# Mutating an antibody against a 4-vinyl reductase domain protein

Our target is a bacterial 4-vinyl reductase 4VR domain-containing protein.

Target sequence: MAQFQAYSQQVMVNGQTVLSVINGMGAFKETAGKILQRHGLPTPQPTAWYPQQAWLNAFREIAETIGARTLTQIGASIPRSAKFPPGINNVEKALESIDVAYHLNHRGGEIGHYSFVKSGPTQAAMTCRNPYPCEFDRGLIEAVANQFKCAGSVVRVQHDSTKPCRAKQGDSCTYVISW

Starting antibody Fv, numbered sequentially along each chain: VH: QVQLVQSGAEVKKPGSSVKVSCKASGGSIIGYFISWVRQAPGQGLEWMGWIYPESGVTNYAQKFQGRVIITADESSNTAYMELNSLKSEDTAVYYCAKSQPLEDGSIIFFVDLDLDIWGQGTMVTVSS VL: DIVLTQTPLSLPVSLGDQASISCRSSQSLVDSRGDSYLHWYLQKPGQSPKLLIYKVSNRASGVPDRFSGSGSGTDFTLKISRVEAEDLGVYFCSQVGSRFRLTFGAGTKLELK

This is the structural model for those sequences.
């Protein structure tokens, strides 16, 4: 599946997700708002539901405007507004929660998944099968891991170039995570 | 206010399956978590799993993984719990229950399950 | 999974007594913002459980002021200032742990002496 293409036209995303992404854009927030207007999303309301394809079309235009580095920073801003439960107290548990969170903020059909596979005590892979941009997900994964890492440890998140890539006509991206 | 009405009592033989229904009235099951909780005679409460019908996401207690299937049908406004390979120790009252609505204004990374509305319960008896 | 340990398992009382029920969790129930997520239910004989207290200290709709909840971290308490006949039954604490799985305490039976 192509990046920025919803799995079906029936899929919806909540306004809180759109706002969380937009609020992470800093100096580009006003420009992003104008792009949202052009795609039929002029004032997203947190509890309302919007066509995912309209949001993805707007997000594509935003991504083309701001570039990959800023996409990573926007992805990194998402956990800032999140409320993590008491049972999530380490990197592994926090990364496992992303797929559930992803599903709770979408509805109306198949949306893909975030698949977490641990490969060592402080190493794992995350395979992201969804229509969102690669560098946004990298930023999201890195920020979630950093919030729950032990003091003095270093989080590294690397896009595995030996695996399929959503930006290169693949249906997924794989990220290797150490912490 | 949403009310949950469950299907009637069932008597089953060991090795069979049971499917209990939980129909919402006075509101939609959309926007709530629906949990299934059972209680063997004289025992405490045992959570089996939940479904978020809006997205179809399920989560099961480890004890029931592989034996329980929780589904929802939006058109009939009904949730279902199917328990397979029944044993005598599965004799219990089975409840469905819903959570309060999700809190506004936060990106959802956290599921809280304060079960505010419960069905009347369905007695399932497993005997040879 | 997080284990909830309730004490006592049986609490004999006279009507009008104060009652206190403890729930202790195997892990902290405090989230990243300092909120705690422990809930209390009452199940009267022959009835479905009813939500009594949510998020440690908030009374559910219709629950009398004589019920109060307190605690933080791993130790939580439900108090009844004056036990009435309709308060008799089994009290359960609950929480949602990692991987979003709900657990219950074993229950405390409040009963007449």
């Amino acid at each position: 599946m192509a990046q920025f293409q919803a799995y079906s036209q029936q899929v919806m995303v909540n306004g809180q997700t759109v706002l969380s992404v937009i609020n992470g854009m800093g100096a580009f927030k006003e420009t992003a708002g104008k792009i949202l207007q052009r795609h039929g999303l002029p004032t997203p309301q947190p509890t309302a539901w919007y066509p995912q394809q309209a949001w993805l079309n707007a997000f594509r235009e935003i991504a083309e405007t701001i570039g990959a580095r800023t996409l990573t920073q926007i992805g990194a801003s998402i956990p800032r507004s999140a409320k993590f439960p008491p049972g999530i107290n380490n990197v592994e548990k926090a990364l496992e929660s992303i797929d559930v969170a992803y599903h709770l903020n979408h509805r109306g059909g198949e949306i893909g998944h975030y698949s977490f596979v641990k490969s060592g005590p402080t190493q794992a892979a995350m395979t992201c099968r969804n229509p969102y941009p690669c560098e946004f997900d990298r930023g999201l994964i890195e920020a979630v891991a950093n919030q729950f890492k032990c003091a003095g440890s270093v989080v590294r998140v690397q896009h595995d170039s030996t695996k399929p890539c959503r930006a290169k006509q693949g249906d997924s991206c794989t990220y290797v995570i150490s912490w | 206010q949403v009310q949950l009405v469950q299907s009637g009592a069932e008597v089953k033989k060991p090795g069979s399956s049971v499917k209990v229904s939980c129909k919402a009235s006075g509101g939609s099951i959309i926007g709530y978590f629906i949990s299934w909780v059972r209680q063997a005679p004289g025992q405490g409460l045992e959570w089996m799993g939940w479904i978020y019908p809006e997205s179809g996401v399920t989560n099961y207690a480890q004890k029931f993984q592989g034996r329980v299937i929780i589904t929802a049908d939006e058109s009939s406004n009904t949730a279902y719990m199917e328990l397979n390979s029944l044993k005598s120790e599965d004799t219990a009252v089975y409840y469905c229950a819903k959570s309060q609505p999700l809190e506004d204004g936060s990106i959802i990374f956290f599921v809280d399950l304060d079960l505010d509305i419960w069905g009347q319960g369905t007695m399932v008896t497993v005997s040879s | 999974d997080i284990v909830l340990t309730q004490t006592p398992l049986s609490l004999p009382v006279s009507l009008g007594d104060q009652a206190s029920i403890s729930c202790r969790s195997s892990q902290s129930l405090v989230d990243s913002r300092g909120d705690s997520y422990l809930h209390w239910y009452l199940q009267k004989p022959g009835q479905s459980p009813k939500l009594l207290i949510y998020k440690v200290s908030n009374r559910a709709s219709g629950v009398p002021d004589r019920f109060s909840g307190s605690g933080s971290g791993t130790d939580f308490t439900l108090k009844i200032s004056r036990v009435e006949a309709e308060d008799l039954g089994v009290y359960f604490c609950s929480q949602v742990g990692s991987r979003f799985r709900l657990t219950f305490g074993a229950g405390t039976k409040l009963e007449l002496k």

Every structure and binding outcome here comes from prediction, not measurement.

## 1. Heavy-chain Ser55Asn

We begin in CDR-H2, where Ser55 only grazes target His103 and His106. With asparagine, the antibody is predicted to bind better, and this becomes our working design. Asn55 hydrogen-bonds to the backbone of target His103, Leu104 and His106, and packs against Arg107. The longer amide probably reaches backbone groups at the end of this helix that serine cannot.

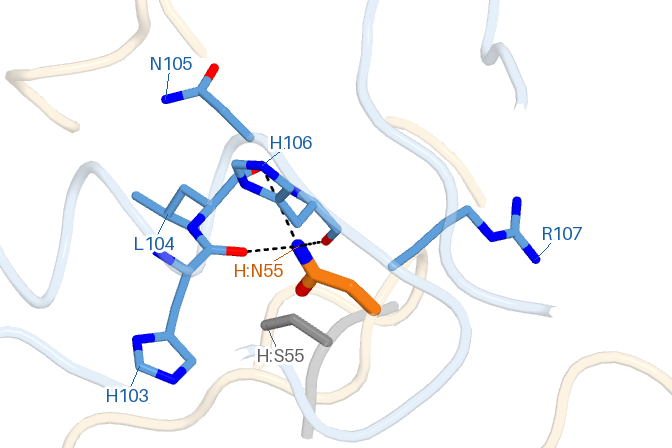
Heavy-chain Ser55Asn beside target residues His103 to Arg107, with the old side chain gray, the new one orange and the target's residues blue. Only one of the repeated predictions is pictured each time, with dashes for its possible hydrogen bonds; the discussion ignores those that don't recur across predictions.

## 2. Heavy-chain Ser106Lys

Over in CDR-H3, Ser106 brushes target Gln16. Put lysine there, and the variant is predicted to bind far worse. It has no reliable pose, so we can only suspect that a long, charged side chain fits poorly here.

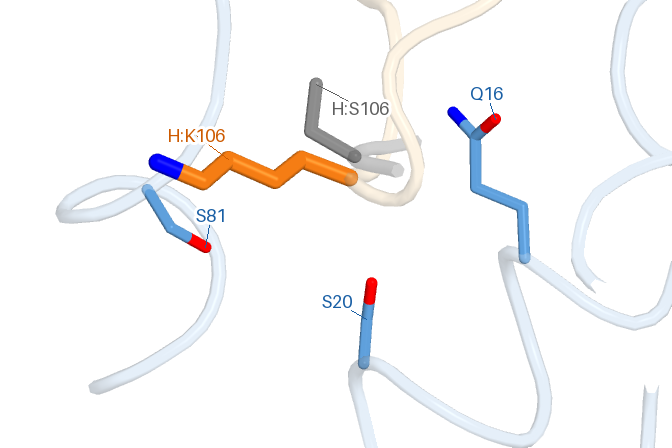
Heavy-chain Ser106Lys with target Gln16, Ser20 and Ser81.

## 3. Heavy-chain Phe109Pro

Phe109, also in CDR-H3, rests against a hydrophobic patch of target Ala82, Phe84, Ile98 and Ala101. The proline variant is predicted to bind much worse, and its placement is uncertain. Proline removes the aromatic ring and constrains the backbone; either could be costly.

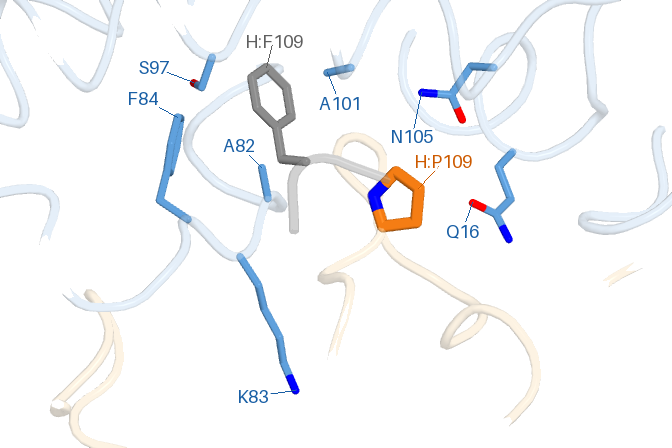
Heavy-chain Phe109Pro, laid onto the earlier design's pose, with target residues including Ala82, Phe84 and Ala101.

## 4. Light-chain Gly97Asp

Now to CDR-L3, where Gly97 has only glancing contact with target Pro85 and Pro86. Aspartate is predicted to bind far worse, again without a trustworthy pose. Perhaps there is little room for a charged group beside those prolines, or the antibody loop needs glycine's flexibility.

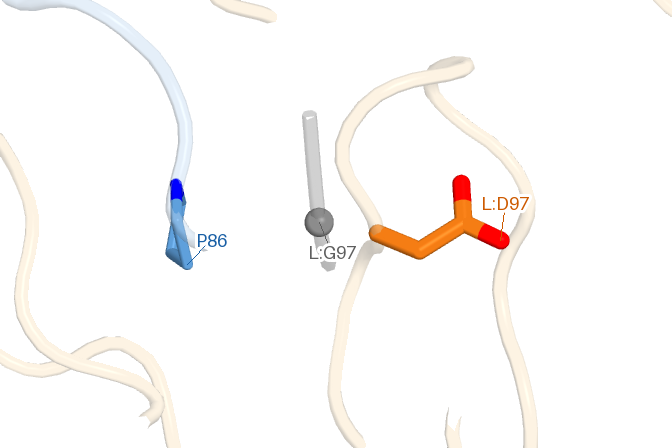
Light-chain Gly97Asp with target Pro86.

## 5. Heavy-chain Glu54Val

Back in CDR-H2, Glu54 packs against and hydrogen-bonds to target Trp49, and forms a salt bridge with target Arg107. What happens with valine? It is predicted to bind better, and we keep it.

Val54 packs against both target residues, while heavy-chain Glu103 gains contact with target Thr47. A compact hydrophobic group may suit the tryptophan ring and arginine's carbon chain well enough to outweigh the lost polar bonds.

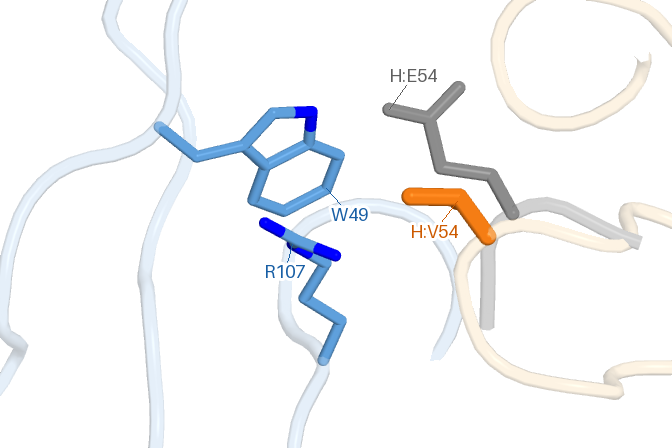
Heavy-chain Glu54Val with target Trp49 and Arg107.

## 6. Heavy-chain Val57His

In the same loop, Val57 leans on the target helix at His103 and Leu104. With histidine, the design is predicted to bind much worse. No dependable structure emerges, but a larger, more polar ring may fit badly where valine sits snugly.

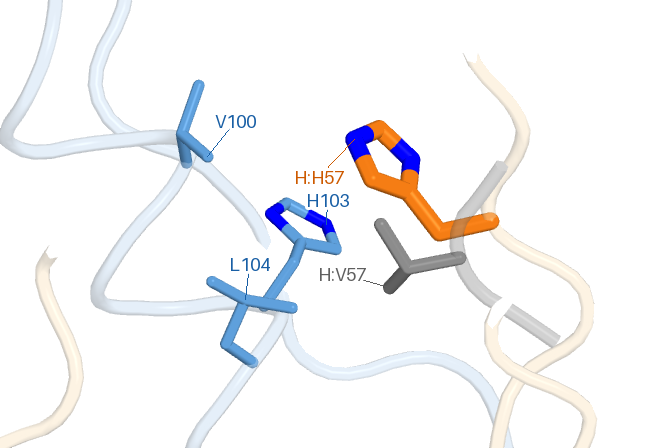
Heavy-chain Val57His with target Val100, His103 and Leu104.

## 7. Heavy-chain Tyr52Leu

Tyr52, another CDR-H2 residue, also packs against target Leu104. This variant is predicted to bind far worse. Leucine scarcely reaches its partner, heavy-chain Val57 loses the same contact, and heavy-chain Ile107 leaves target Ile78. Being hydrophobic is apparently not enough: the broad ring may also support neighbouring contacts.

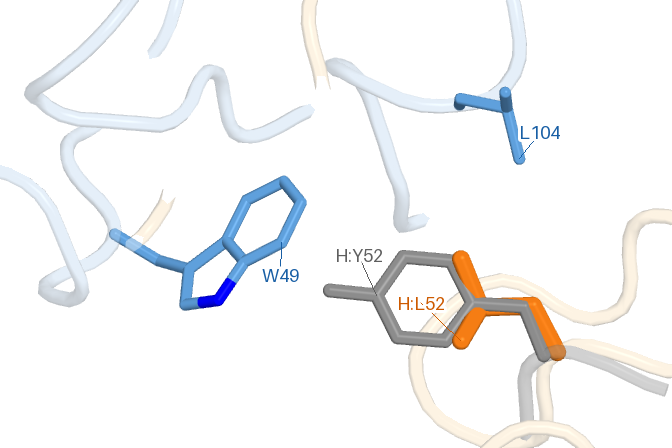
Heavy-chain Tyr52Leu with target Trp49 and Leu104.

## 8. Heavy-chain Phe110Lys

In CDR-H3, Phe110 lies against Pro85 and Pro86 in a target loop. Lysine is predicted to bind worse. It keeps the Pro85 contact but trades Pro86 for target Lys83. Aromatic rings stack well on prolines, so losing that surface, and approaching another positive charge, probably both hurt.

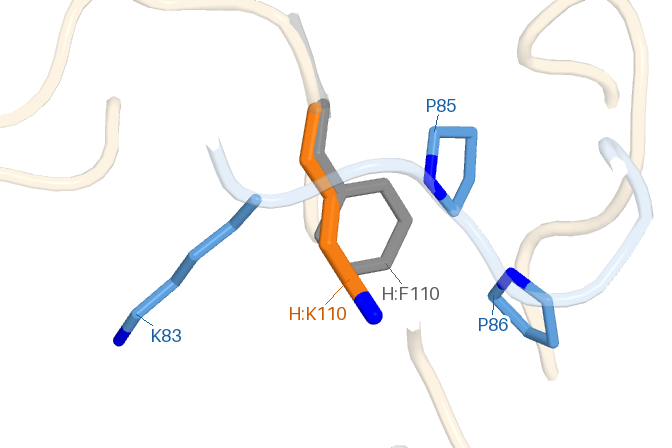
Heavy-chain Phe110Lys with target Lys83, Pro85 and Pro86.

## 9. Heavy-chain Ile108Asp

Nearby, Ile108 packs against target Leu104 and Asn105, and its backbone hydrogen-bonds to Asn105. With aspartate, we have a variant predicted to bind far worse.

Asp108 touches target Lys83 instead, as do heavy-chain Phe109 and Phe110, and light-chain Ser32 loses its backbone bond with target Phe84. The charge seems to unseat a hydrophobic anchor, and the rearranged contacts do not compensate.

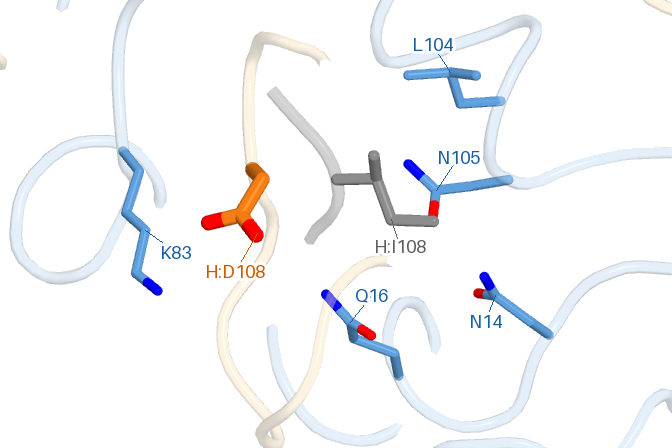
Heavy-chain Ile108Asp with target residues including Lys83, Leu104 and Asn105.

## 10. Light-chain Tyr37Phe

Tyr37 in CDR-L1 makes marginal contact with target Lys83. Remove its hydroxyl, and the antibody is predicted to bind about as well as before. Phe37 has no consistent target contact, which suggests the hydroxyl adds little. The working design keeps tyrosine.

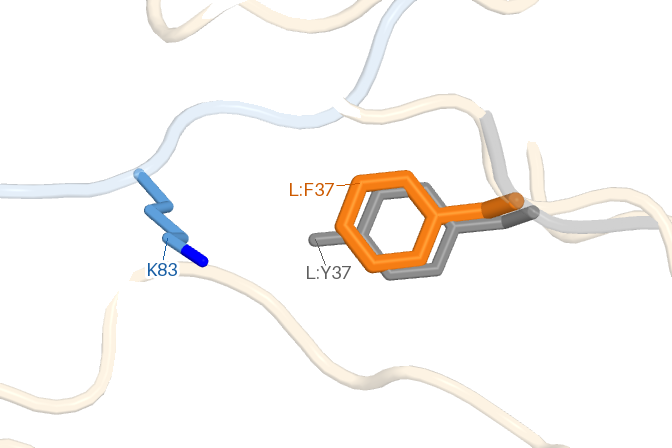
Light-chain Tyr37Phe with target Lys83.

## 11. Heavy-chain Phe109Trp

We return to Phe109, which now contacts target Ala82, Phe84 and Ala101. Tryptophan is predicted to bind better and joins the working design. It keeps those partners, reaches target Ile98 and Val144, and hydrogen-bonds to target Ser97. Set beside the proline variant, this suggests a pocket that rewards a large aromatic ring, with a polar partner available for the indole NH.

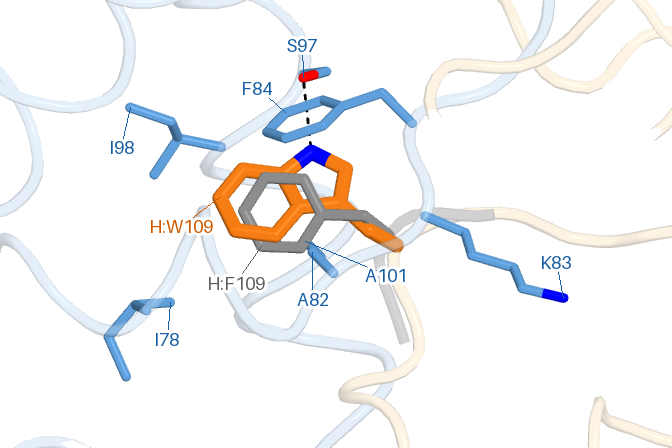
Heavy-chain Phe109Trp with target residues including Ala82, Phe84, Ser97, Ile98 and Ala101.

## 12. Light-chain Ser98Lys

Ser98 in CDR-L3 sits against target Gly87 and Ile88. Here the lysine variant is predicted to bind worse. It retains Gly87, loses Ile88 and comes close to target Lys93. Repulsion between the lysines is a likely reason.

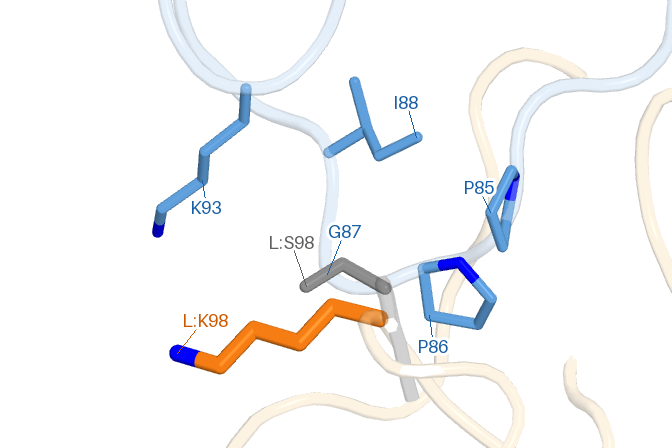
Light-chain Ser98Lys with target residues including Gly87, Ile88 and Lys93.

## 13. Heavy-chain Ile107Thr

Ile107 in CDR-H3 packs against target Thr17, Ser20 and Ile78, and shares a backbone hydrogen bond with target Ser81. The threonine variant is predicted to bind better, so we carry it forward.

Thr107 hydrogen-bonds to target Thr17 and packs against target Ile78 and Asn105. Heavy-chain Trp109 also gains target Pro79, although heavy-chain Asp104 loses its salt bridge with target Lys83. This partly polar site seems to suit threonine's pairing of a hydroxyl with a methyl group.

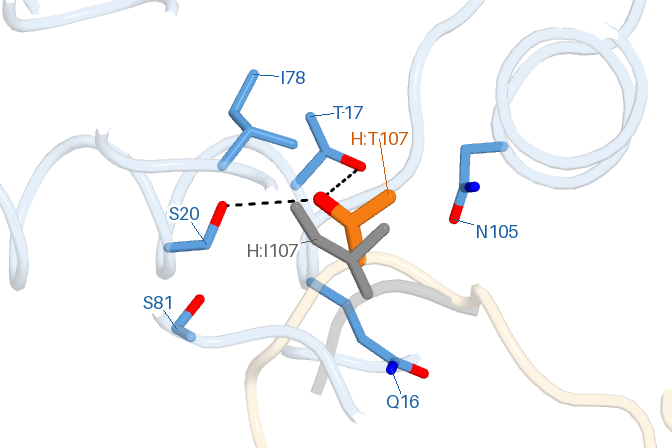
Heavy-chain Ile107Thr with target residues including Thr17, Ile78 and Asn105.

## 14. Heavy-chain Gly105Leu

Gly105, in the same loop, skims target Gln16, Leu19 and Ser20. With leucine, the design is predicted to bind much worse. The backbone of Leu105 hydrogen-bonds to target Gln16, but heavy-chain Leu102 loses its own bond there, and heavy-chain Thr107 loses its bond to target Thr17. Glycine probably permits a loop shape that leucine disturbs.

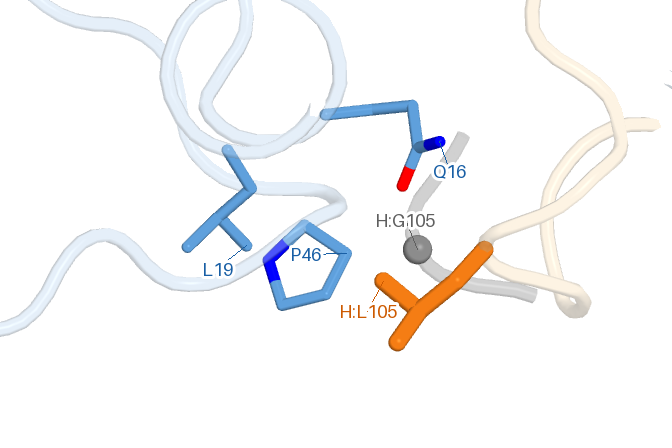
Heavy-chain Gly105Leu with target Gln16, Leu19 and Pro46.

## What this target wants

Our best design is variant 13, carrying heavy-chain Glu54Val/Ser55Asn/Ile107Thr/Phe109Trp. It is predicted to bind far better than the starting antibody, with a confidently modelled interface.

Final sequence: VH: QVQLVQSGAEVKKPGSSVKVSCKASGGSIIGYFISWVRQAPGQGLEWMGWIYPVNGVTNYAQKFQGRVIITADESSNTAYMELNSLKSEDTAVYYCAKSQPLEDGSTIWFVDLDLDIWGQGTMVTVSS VL: DIVLTQTPLSLPVSLGDQASISCRSSQSLVDSRGDSYLHWYLQKPGQSPKLLIYKVSNRASGVPDRFSGSGSGTDFTLKISRVEAEDLGVYFCSQVGSRFRLTFGAGTKLELK

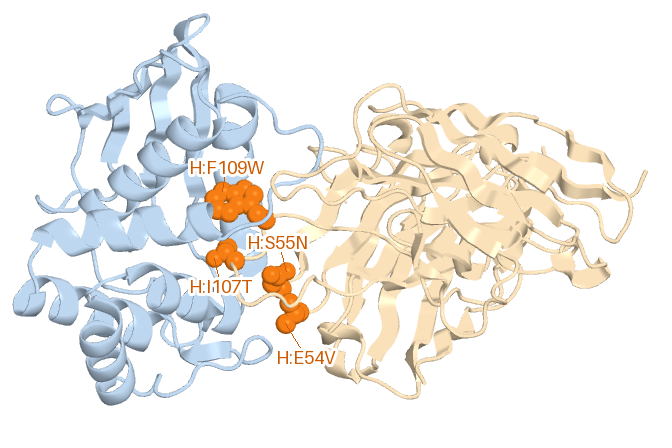
The final complex, with the target pale blue, the antibody pale orange and side chains that differ from the start as orange spheres.

So what do the predictions favor? First, hydrophobic anchors of the right shape. Heavy-chain Trp109 fills the pocket around target Phe84, Ile98 and Ala101, while heavy-chain Phe110 covers target Pro85 and Pro86. Around target Leu104, the preferred heavy-chain residues are aromatic Tyr52 and aliphatic Val57 and Ile108, although Tyr52's direct contact is not evident in the final model. Heavy-chain Val54 suits target Trp49 and Arg107.

Second, they favor compact polar groups with a partner in reach: heavy-chain Asn55 for the target backbone around His103 to His106, and heavy-chain Thr107 for target Thr17.

Finally, they argue against charging or shrinking the anchors, against histidine at heavy-chain 57, and against placing lysine near target Lys83 or Lys93. They also favor leaving heavy-chain Gly105 and Ser106 and light-chain Gly97 small: even a residue that hardly touches the target may leave little room for change.